Side-chain swaps in a nanobody against ribosomal RNA large subunit methyltransferase H

The nanobody covers a patch of Thermodesulfobacteriales ribosomal RNA large subunit methyltransferase H where a helix ends and runs through a short loop into a strand. This stretch offers backbone groups, an arginine and an aspartate, with hydrophobic side chains on either flank. All structures and outcomes here are computed predictions without experimental confirmation.

Target sequence: MRFPVRLLLMAPGPLKFPFVSQGIDFYRVRVKPFLQFETLFPKVKATGSPEARKQKEAETLMKHIPSGSYVITLDEKGQILNSPQLSEFLGQLFTQRREIVVVAGGPDGLADKILRGADFRLSLSALTLNHEIALLVFCEALYRSLTILSGSPYHRP

Starting nanobody: QVQLQESGGGLVQPGGSLRLSCAASGFTLLYYQMSWVRQAPGKGLEVVSDINPFSSGAYYADSVRGRFTISRDNAKNTLYLQMNSLKPEDTAVYYCAKLRFSDDGGFEWYRGPGTQVTVSS

Modelled complex:
Amino acid sequence: MRFPVRLLLMAPGPLKFPFVSQGIDFYRVRVKPFLQFETLFPKVKATGSPEARKQKEAETLMKHIPSGSYVITLDEKGQILNSPQLSEFLGQLFTQRREIVVVAGGPDGLADKILRGADFRLSLSALTLNHEIALLVFCEALYRSLTILSGSPYHRP
Amino acid sequence: QVQLQESGGGLVQPGGSLRLSCAASGFTLLYYQMSWVRQAPGKGLEVVSDINPFSSGAYYADSVRGRFTISRDNAKNTLYLQMNSLKPEDTAVYYCAKLRFSDDGGFEWYRGPGTQVTVSS
């Protein structure tokens, strides 16, 4: 099953952990049969207070969000969904939208203005996650959701 | 074609209540974060409340927390704002709105024509 959708995963870059970059590539290969999956980690030169850094990051990220896209933010205060719920939500979304952007923050999180502009705020865990680990968790959750939607035996012995 | 239509405004005494409604057509409210915003005379837009998709979680401005309740009815594709303990400073045009990103790295509000709320003795 293949969806006519482009999903862009975006966060302030550059990524620091090679194992995160490698993990994202691992899931990119596995997601590719189902949809167009792309990543963008623009370099952000931000200094000052945590709030000043978040603001600068937001300015940079927002320039890369296509108009008309469905925007999901990865945010601790967002809605937590289990795997069947996330799969159902994404399945509905993939049939209605052609452009989806998933935005994660840097170490300080996302600025309020990005959060207010999002169509859906997703929380990946009740636990606090390192901002780069959150990218991996999302990629795995995306892949798992796609296998559920396709009826793939991936999760069966 | 996407449309939002607010209703339920009016004149009310301090301490009174009103319930605003917003009918949406051309898209399904369930999948979107939605807002009530207001514009008082001579002021800019203030975000009063947000509601997450699937009616989970809500945000309220400090000025209205504890007095206003945002909700939605997904079967009717309608957004609500229950306003209790109204004060003269709540006087404004209230808009049902969806914030979205523009191509130039900014925001734009997609909103209805608004409904007037006037709180006066």

Numbering is sequential along each chain and follows no antibody scheme. Each round makes one swap in the reference, the best design so far, and is compared with it.

Round 1 swaps aspartate 50 to glycine in the binder's CDR2, where the aspartate forms a salt bridge with target Arg116. Computationally, the variant binds comparably to the reference, which stays unchanged. Gly50 makes no steady contact, and binder Gln33 loses its backbone hydrogen bond with target Asp119. The salt bridge appears dispensable, perhaps because water competes for both charges.

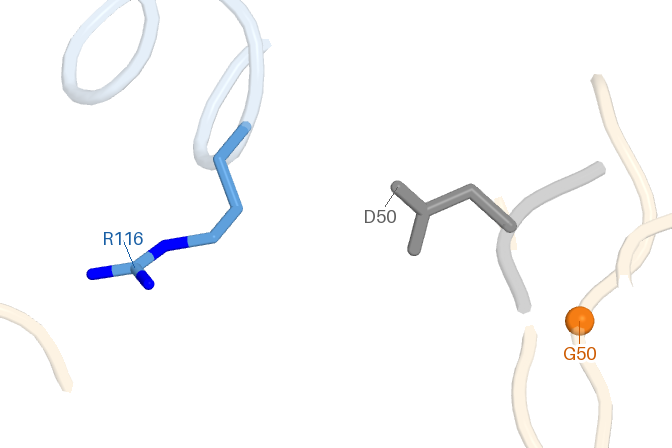
Aspartate 50 to glycine beside target Arg116, with the old side chain gray, the new residue orange and the target blue. Here and below, any dashes link polar atoms that lie close in one sampled model; the description keeps to bonds found in a majority of the models.

Round 2 swaps lysine 98 to tyrosine in CDR3. The lysine lies against target Asp119 and pairs with its charge. The model says the swap weakens the interface, so Lys98 stays. The variant cannot be placed reliably, leaving its contacts unknown, but a bulky neutral ring is probably a poor substitute for a positive charge beside the aspartate.

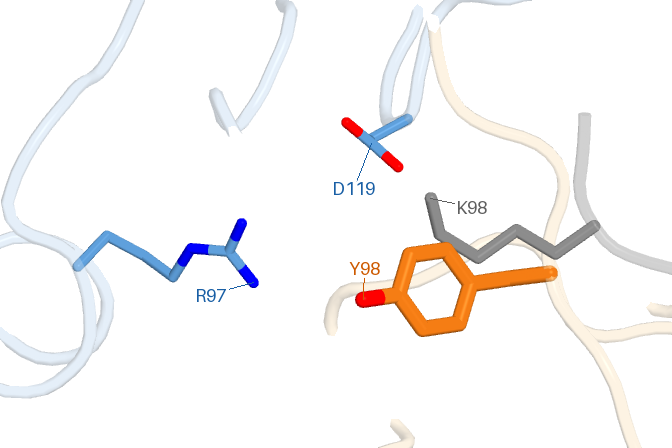
Lysine 98 to tyrosine, with target Arg97 and Asp119.

Round 3 swaps tyrosine 31 to leucine in CDR1. The tyrosine rests on the target's helical Gln92 and Gln96, hydrogen bonds to Gln92, and bonds through its backbone to target Tyr70. Our model suggests that the swap greatly enhances recognition, and the variant becomes the reference. Leu31 keeps the backbone bond and the Gln96 contact while reaching target Phe89. Binder Gln33 gains a bond to the backbone of target Ala118, and binder Asn52 meets target Phe120 and bonds to the backbone of Arg121. The smaller hydrophobic side chain may let both loops settle closer.

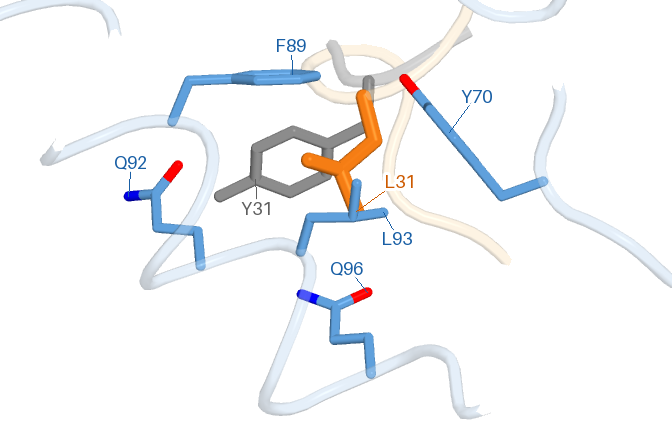
Tyrosine 31 to leucine, with target Tyr70, Phe89, Gln92, Leu93 and Gln96.

Round 4 swaps phenylalanine 107 to leucine in CDR3, where the ring touches target Met62, Lys113 and Gly117. Predicted affinity goes up, and the swap is carried forward. Leu107 retains Met62 and Lys113 but no longer reaches Gly117. Leucine may fit more easily between these helices, though the contacts alone do not explain the gain.

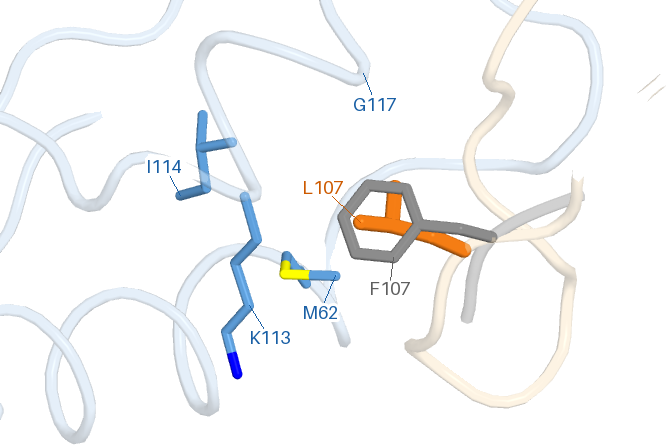
Phenylalanine 107 to leucine, with target Met62, Lys113, Ile114 and Gly117.

Round 5 swaps leucine 30 to glycine in CDR1. The leucine only grazes target Gln92. Applied to this binder, the swap is predicted to benefit binding, and it joins the reference. Gly30 has no lasting contact, and binder Asn52 stops resting against target Arg121. Neither change accounts for the improvement, though glycine's backbone freedom might ease the loop beside binder Leu31.

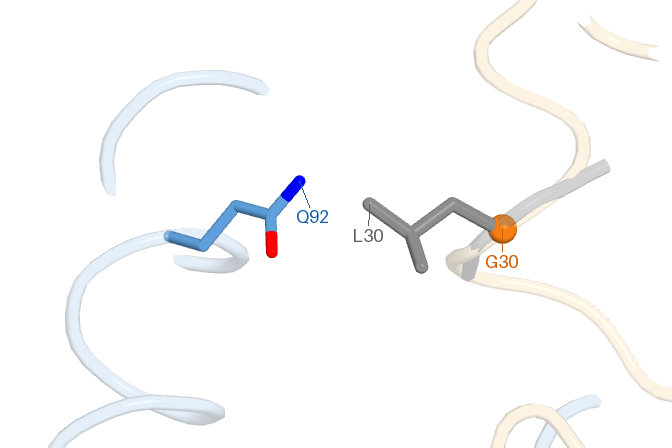
Leucine 30 to glycine, with target Gln92.

Round 6 swaps phenylalanine 101 to valine in CDR3. The ring occupies a hydrophobic patch formed by target Met62, Ile65, Val71, Ile114 and Gly117. Computationally, the variant binds about as well as the reference, so Phe101 stays. Val101 reaches Met62, Ile65 and Gly117. Binder Tyr59 engages target Arg116 and binder Asn52 returns to target Arg121, while CDR3 neighbours lose contacts with target Gly117 and Ser67. Partial hydrophobic coverage seems sufficient, possibly helped by the gains elsewhere.

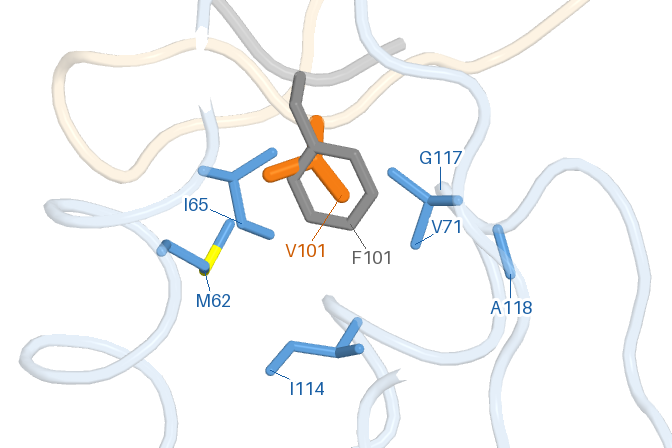
Phenylalanine 101 to valine, with target Met62, Ile65, Val71, Ile114 and Gly117.

Round 7 swaps serine 56 to aspartate in CDR2. The serine hydrogen bonds to Gln79 in a target loop. The model says interface strength is about the same, and the reference stands. Asp56 finds no steady partner, which suggests that the serine's bond contributes little in this design.

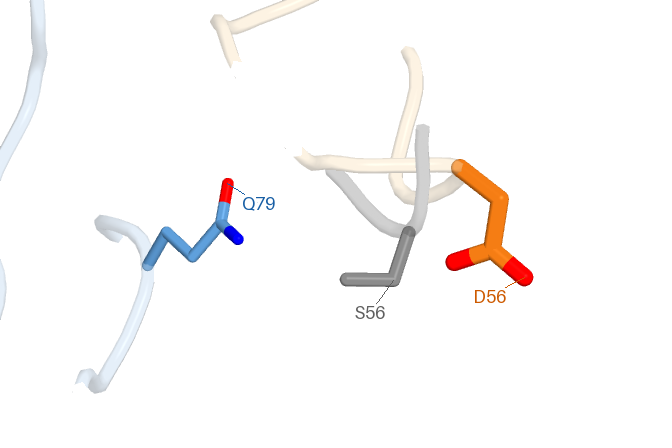
Serine 56 to aspartate, with target Gln79.

Round 8 swaps leucine 31 to methionine. In the current reference, the leucine touches target Phe89, Gln92, Leu93 and Gln96, with its backbone bonded to target Tyr70. Our model suggests that recognition is essentially unaffected, and Leu31 stays. Met31 keeps all of these except Gln96, which also loses its hydrogen bond from binder Thr28. Either nonaromatic hydrophobic side chain appears to suit this helix face.

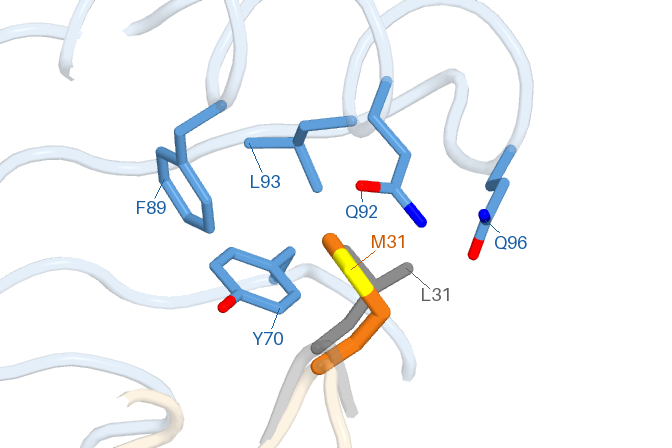
Leucine 31 to methionine, with target Tyr70, Phe89, Gln92, Leu93 and Gln96.

Round 9 swaps glycine 57 to serine, at a CDR2 position with no steady target contact. Predicted affinity rises, and this variant becomes the reference. Ser57 has no steady contact either. Binder Asn52 again leans on target Arg121, while binder Asp103 loses its packing against target Ser67. The effect is probably indirect, perhaps because serine restricts the shape of CDR2.

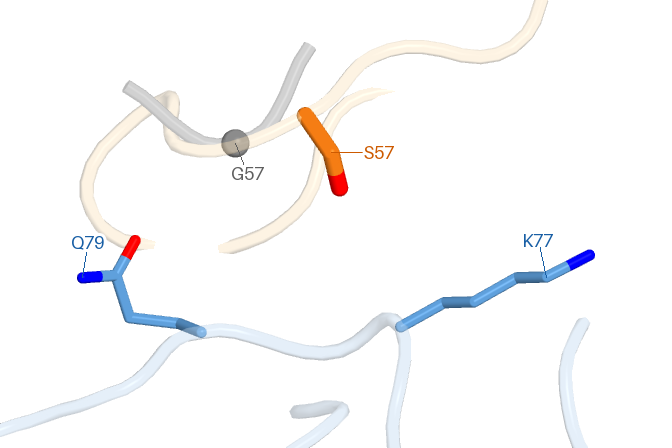
Glycine 57 to serine, with target Lys77 and Gln79.

Round 10 swaps aspartate 50 to threonine, again replacing the salt bridge partner of target Arg116. In this binder, the swap is predicted to be detrimental, and Asp50 stays. Thr50 makes no stable contact, binder Asn52 slips off target Arg121, and binder Leu99 leaves target Gly117. Since glycine is tolerated in round 1, the missing charge is an incomplete explanation. Threonine's branched side chain may disturb its neighbours, or the newer reference may depend more on the bridge.

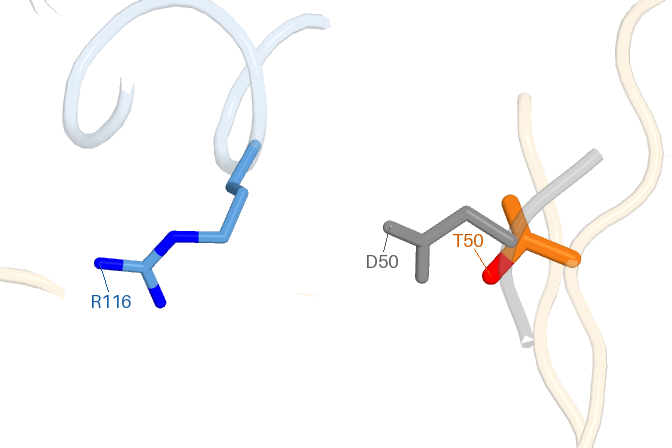
Aspartate 50 to threonine, with target Arg116.

Round 11 swaps serine 56 to aspartate, now beside binder Ser57. Here Ser56 both touches and hydrogen bonds to target Gln79. Computationally, the variant binds less favorably than the reference and is set aside. Asp56 again lacks a partner. Binder Pro53 and Ser55 take up bonds to Gln79, but binder Gln33 loses its bonds to the backbone of target Leu115, Arg116 and Ala118. The contrast with round 7 suggests that, without Gly57, the loop absorbs the aspartate less easily.

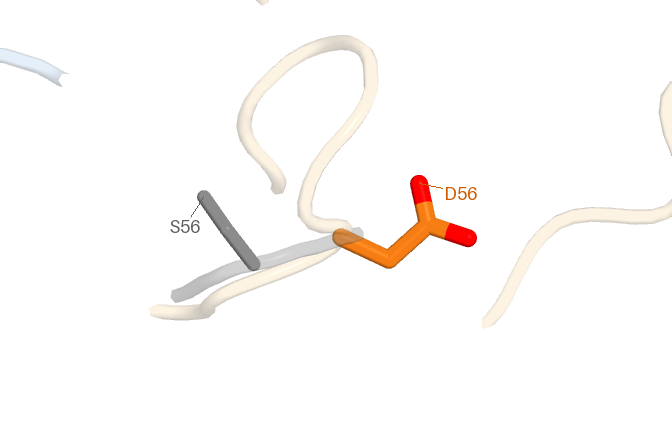
Serine 56 to aspartate, with the old binder laid onto the new pose.

Round 12 swaps phenylalanine 54 to glutamine in CDR2. The ring sits among target Gln79, Leu81, Phe89 and Phe120. The model says the swap weakens the interface, so Phe54 stays. Gln54 touches only Gln79, adding a backbone hydrogen bond to it. Extra contacts from binder Leu31 and Val47 apparently cannot make up for leaving the hydrophobic cluster without its ring.

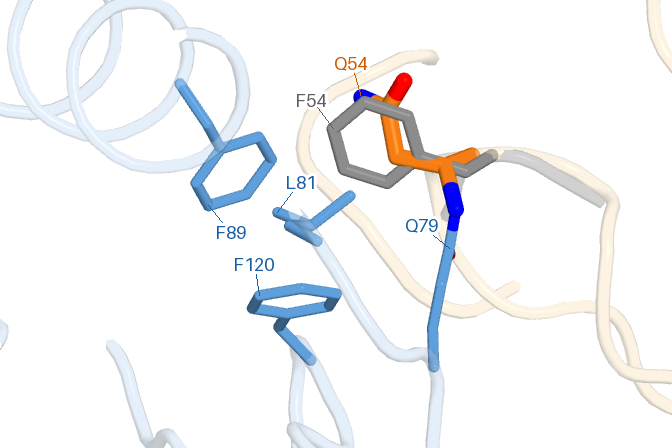
Phenylalanine 54 to glutamine, with target Gln79, Leu81, Phe89 and Phe120.

Round 13 swaps glycine 106 to methionine in CDR3, where the glycine just brushes target Met62. Our model suggests no real effect on recognition, and the reference holds. Met106 also only skims Met62, while binder Val47 gains contact with target Arg116. The added hydrophobic bulk seems to find little to bury against.

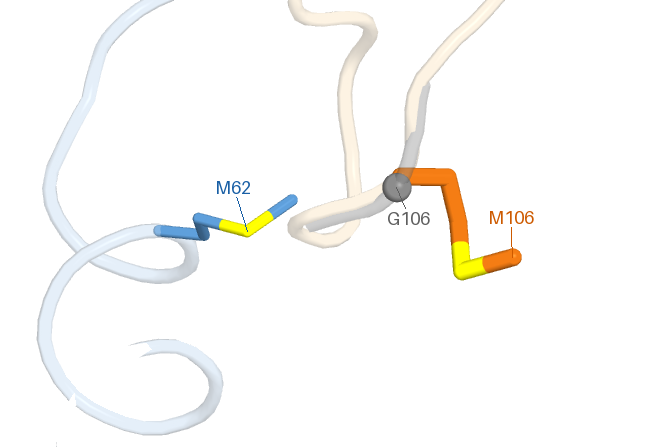
Glycine 106 to methionine, with target Met62.

Round 14 swaps proline 53 to phenylalanine in CDR2. The proline rests against Phe120 on the target strand. Predicted affinity drops sharply, and Pro53 stays. Phe53 touches target Phe89 as well as Phe120, but binder Gln33 loses its bonds to the backbone of target Leu115, Arg116 and Ala118. The large ring may act as a wedge, gaining local contact while lifting the binder off the helix end.

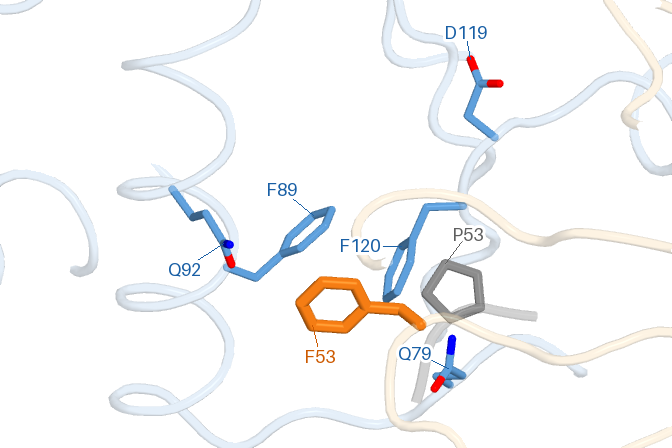
Proline 53 to phenylalanine, with target Gln79, Phe89, Gln92, Asp119 and Phe120.

Round 15 swaps phenylalanine 54 to tyrosine, changing the ring that contacts target Gln79, Leu81, Phe89 and Phe120. Applied to this binder, the swap is predicted to be neutral, and it is not carried forward. Tyr54 keeps the same partners, and binder Asp103 regains its packing against target Ser67. Together with the glutamine result, this suggests that the ring matters and that there is room for a hydroxyl.

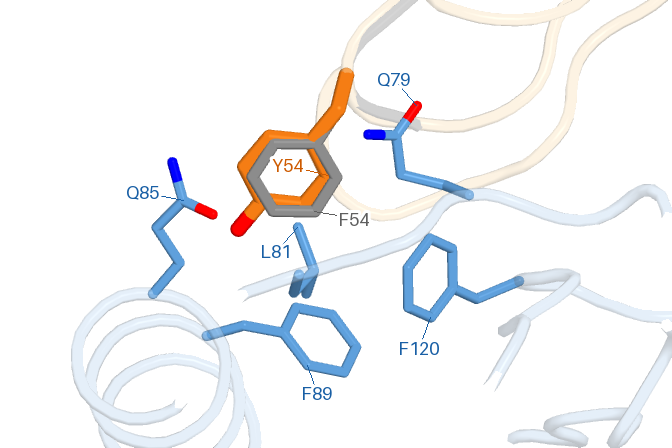
Phenylalanine 54 to tyrosine, with target Gln79, Leu81, Gln85, Phe89 and Phe120.

Round 16 swaps proline 53 to glycine, removing the side chain that meets target Phe120. Computationally, binding is comparable to the reference, which keeps Pro53. Gly53 forms a backbone-to-backbone hydrogen bond with target Asp119, and binder Ser55 engages target Gln79 as binder Phe54 lets go of it. Small size appears more important here than proline's rigidity.

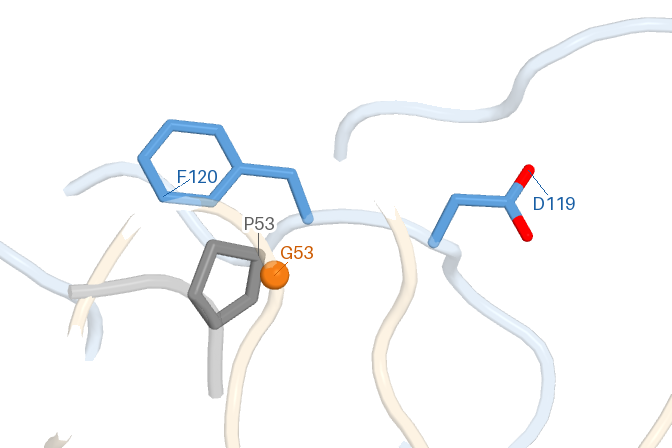
Proline 53 to glycine, with target Asp119 and Phe120.

Round 17 swaps phenylalanine 101 to proline, at the patch of target Met62, Ile65, Val71, Ile114 and Gly117. The model says the interface weakens, and the reference is retained. Pro101 reaches only Met62 and Gly117. As with valine, CDR3 neighbours lose contacts with target Gly117 and Ser67, while target Arg116 gains partners. Unlike valine, proline also gives up Ile65 and constrains the backbone, either of which could explain the difference.

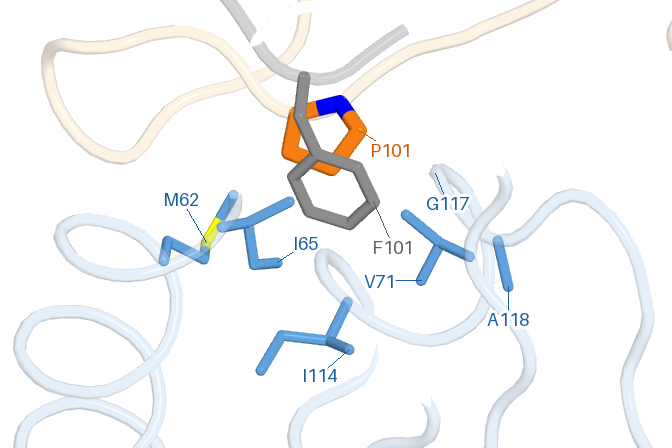
Phenylalanine 101 to proline, with target Met62, Ile65, Val71, Ile114 and Gly117.

Round 18 swaps phenylalanine 101 to glutamate, replacing the ring on that same hydrophobic patch. Our model suggests that the swap severely hinders recognition, and Phe101 stays. No dependable pose emerges, so new contacts cannot be read. A likely cause is the cost of stripping water from a carboxylate in nonpolar surroundings.

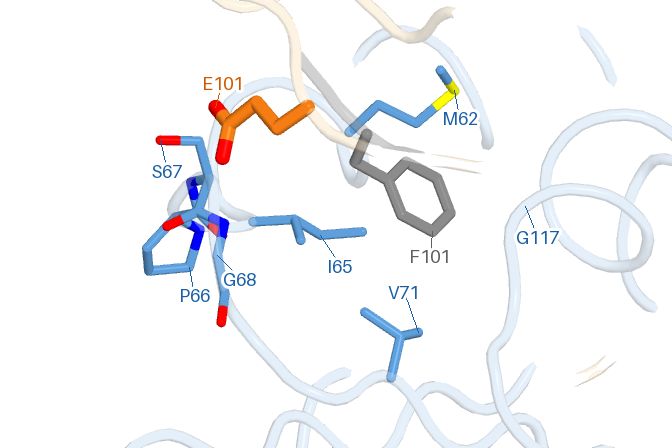
Phenylalanine 101 to glutamate, with the variant laid onto the earlier design's pose near target Met62, Ile65, Ser67, Val71 and Gly117.

The best design overall is the reference from round 9, which combines tyrosine 31 to leucine, phenylalanine 107 to leucine, leucine 30 to glycine and glycine 57 to serine. It is predicted to bind far better than the start, with a confidently modelled interface.

Final nanobody: QVQLQESGGGLVQPGGSLRLSCAASGFTLGLYQMSWVRQAPGKGLEVVSDINPFSSSAYYADSVRGRFTISRDNAKNTLYLQMNSLKPEDTAVYYCAKLRFSDDGGLEWYRGPGTQVTVSS

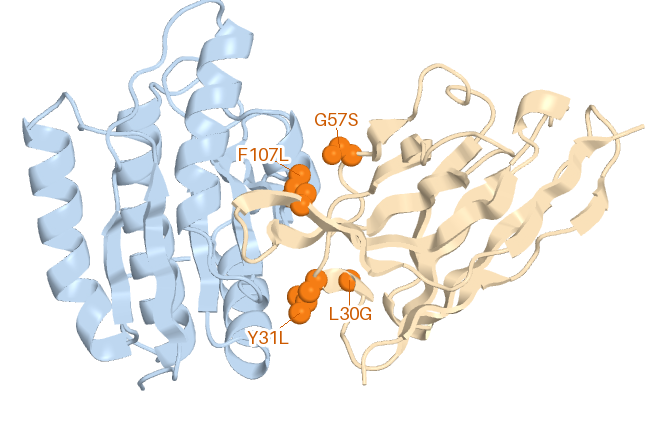
The final complex, with the target pale blue, the binder pale orange and side chains that differ from the start as orange spheres.

The predictions favor a binder with a polar center and well-fitted hydrophobic flanks. At the center, binder Gln33 bonds to the backbone of target Leu115, Arg116, Ala118 and Asp119. It is never swapped, but both variants that lose its bonds to the first three fare worse. Binder Lys98 supplies a positive charge for target Asp119, while the salt bridge from binder Asp50 seems less essential.

On the flanks, the predictions favor leucine or methionine at binder position 31 against target Phe89, an aromatic ring at 54 over target Leu81, Phe89 and Phe120, and phenylalanine or valine at 101 on target Met62 and Ile65. They also prefer leucine to phenylalanine at binder position 107, a small residue at 53, and glycine at 30 and serine at 57, although those last two have no steady target contact. They disfavor bulk at 53, charge or proline at 101, glutamine at 54, tyrosine at 31 or 98, threonine at 50, and aspartate at 56 once serine occupies 57.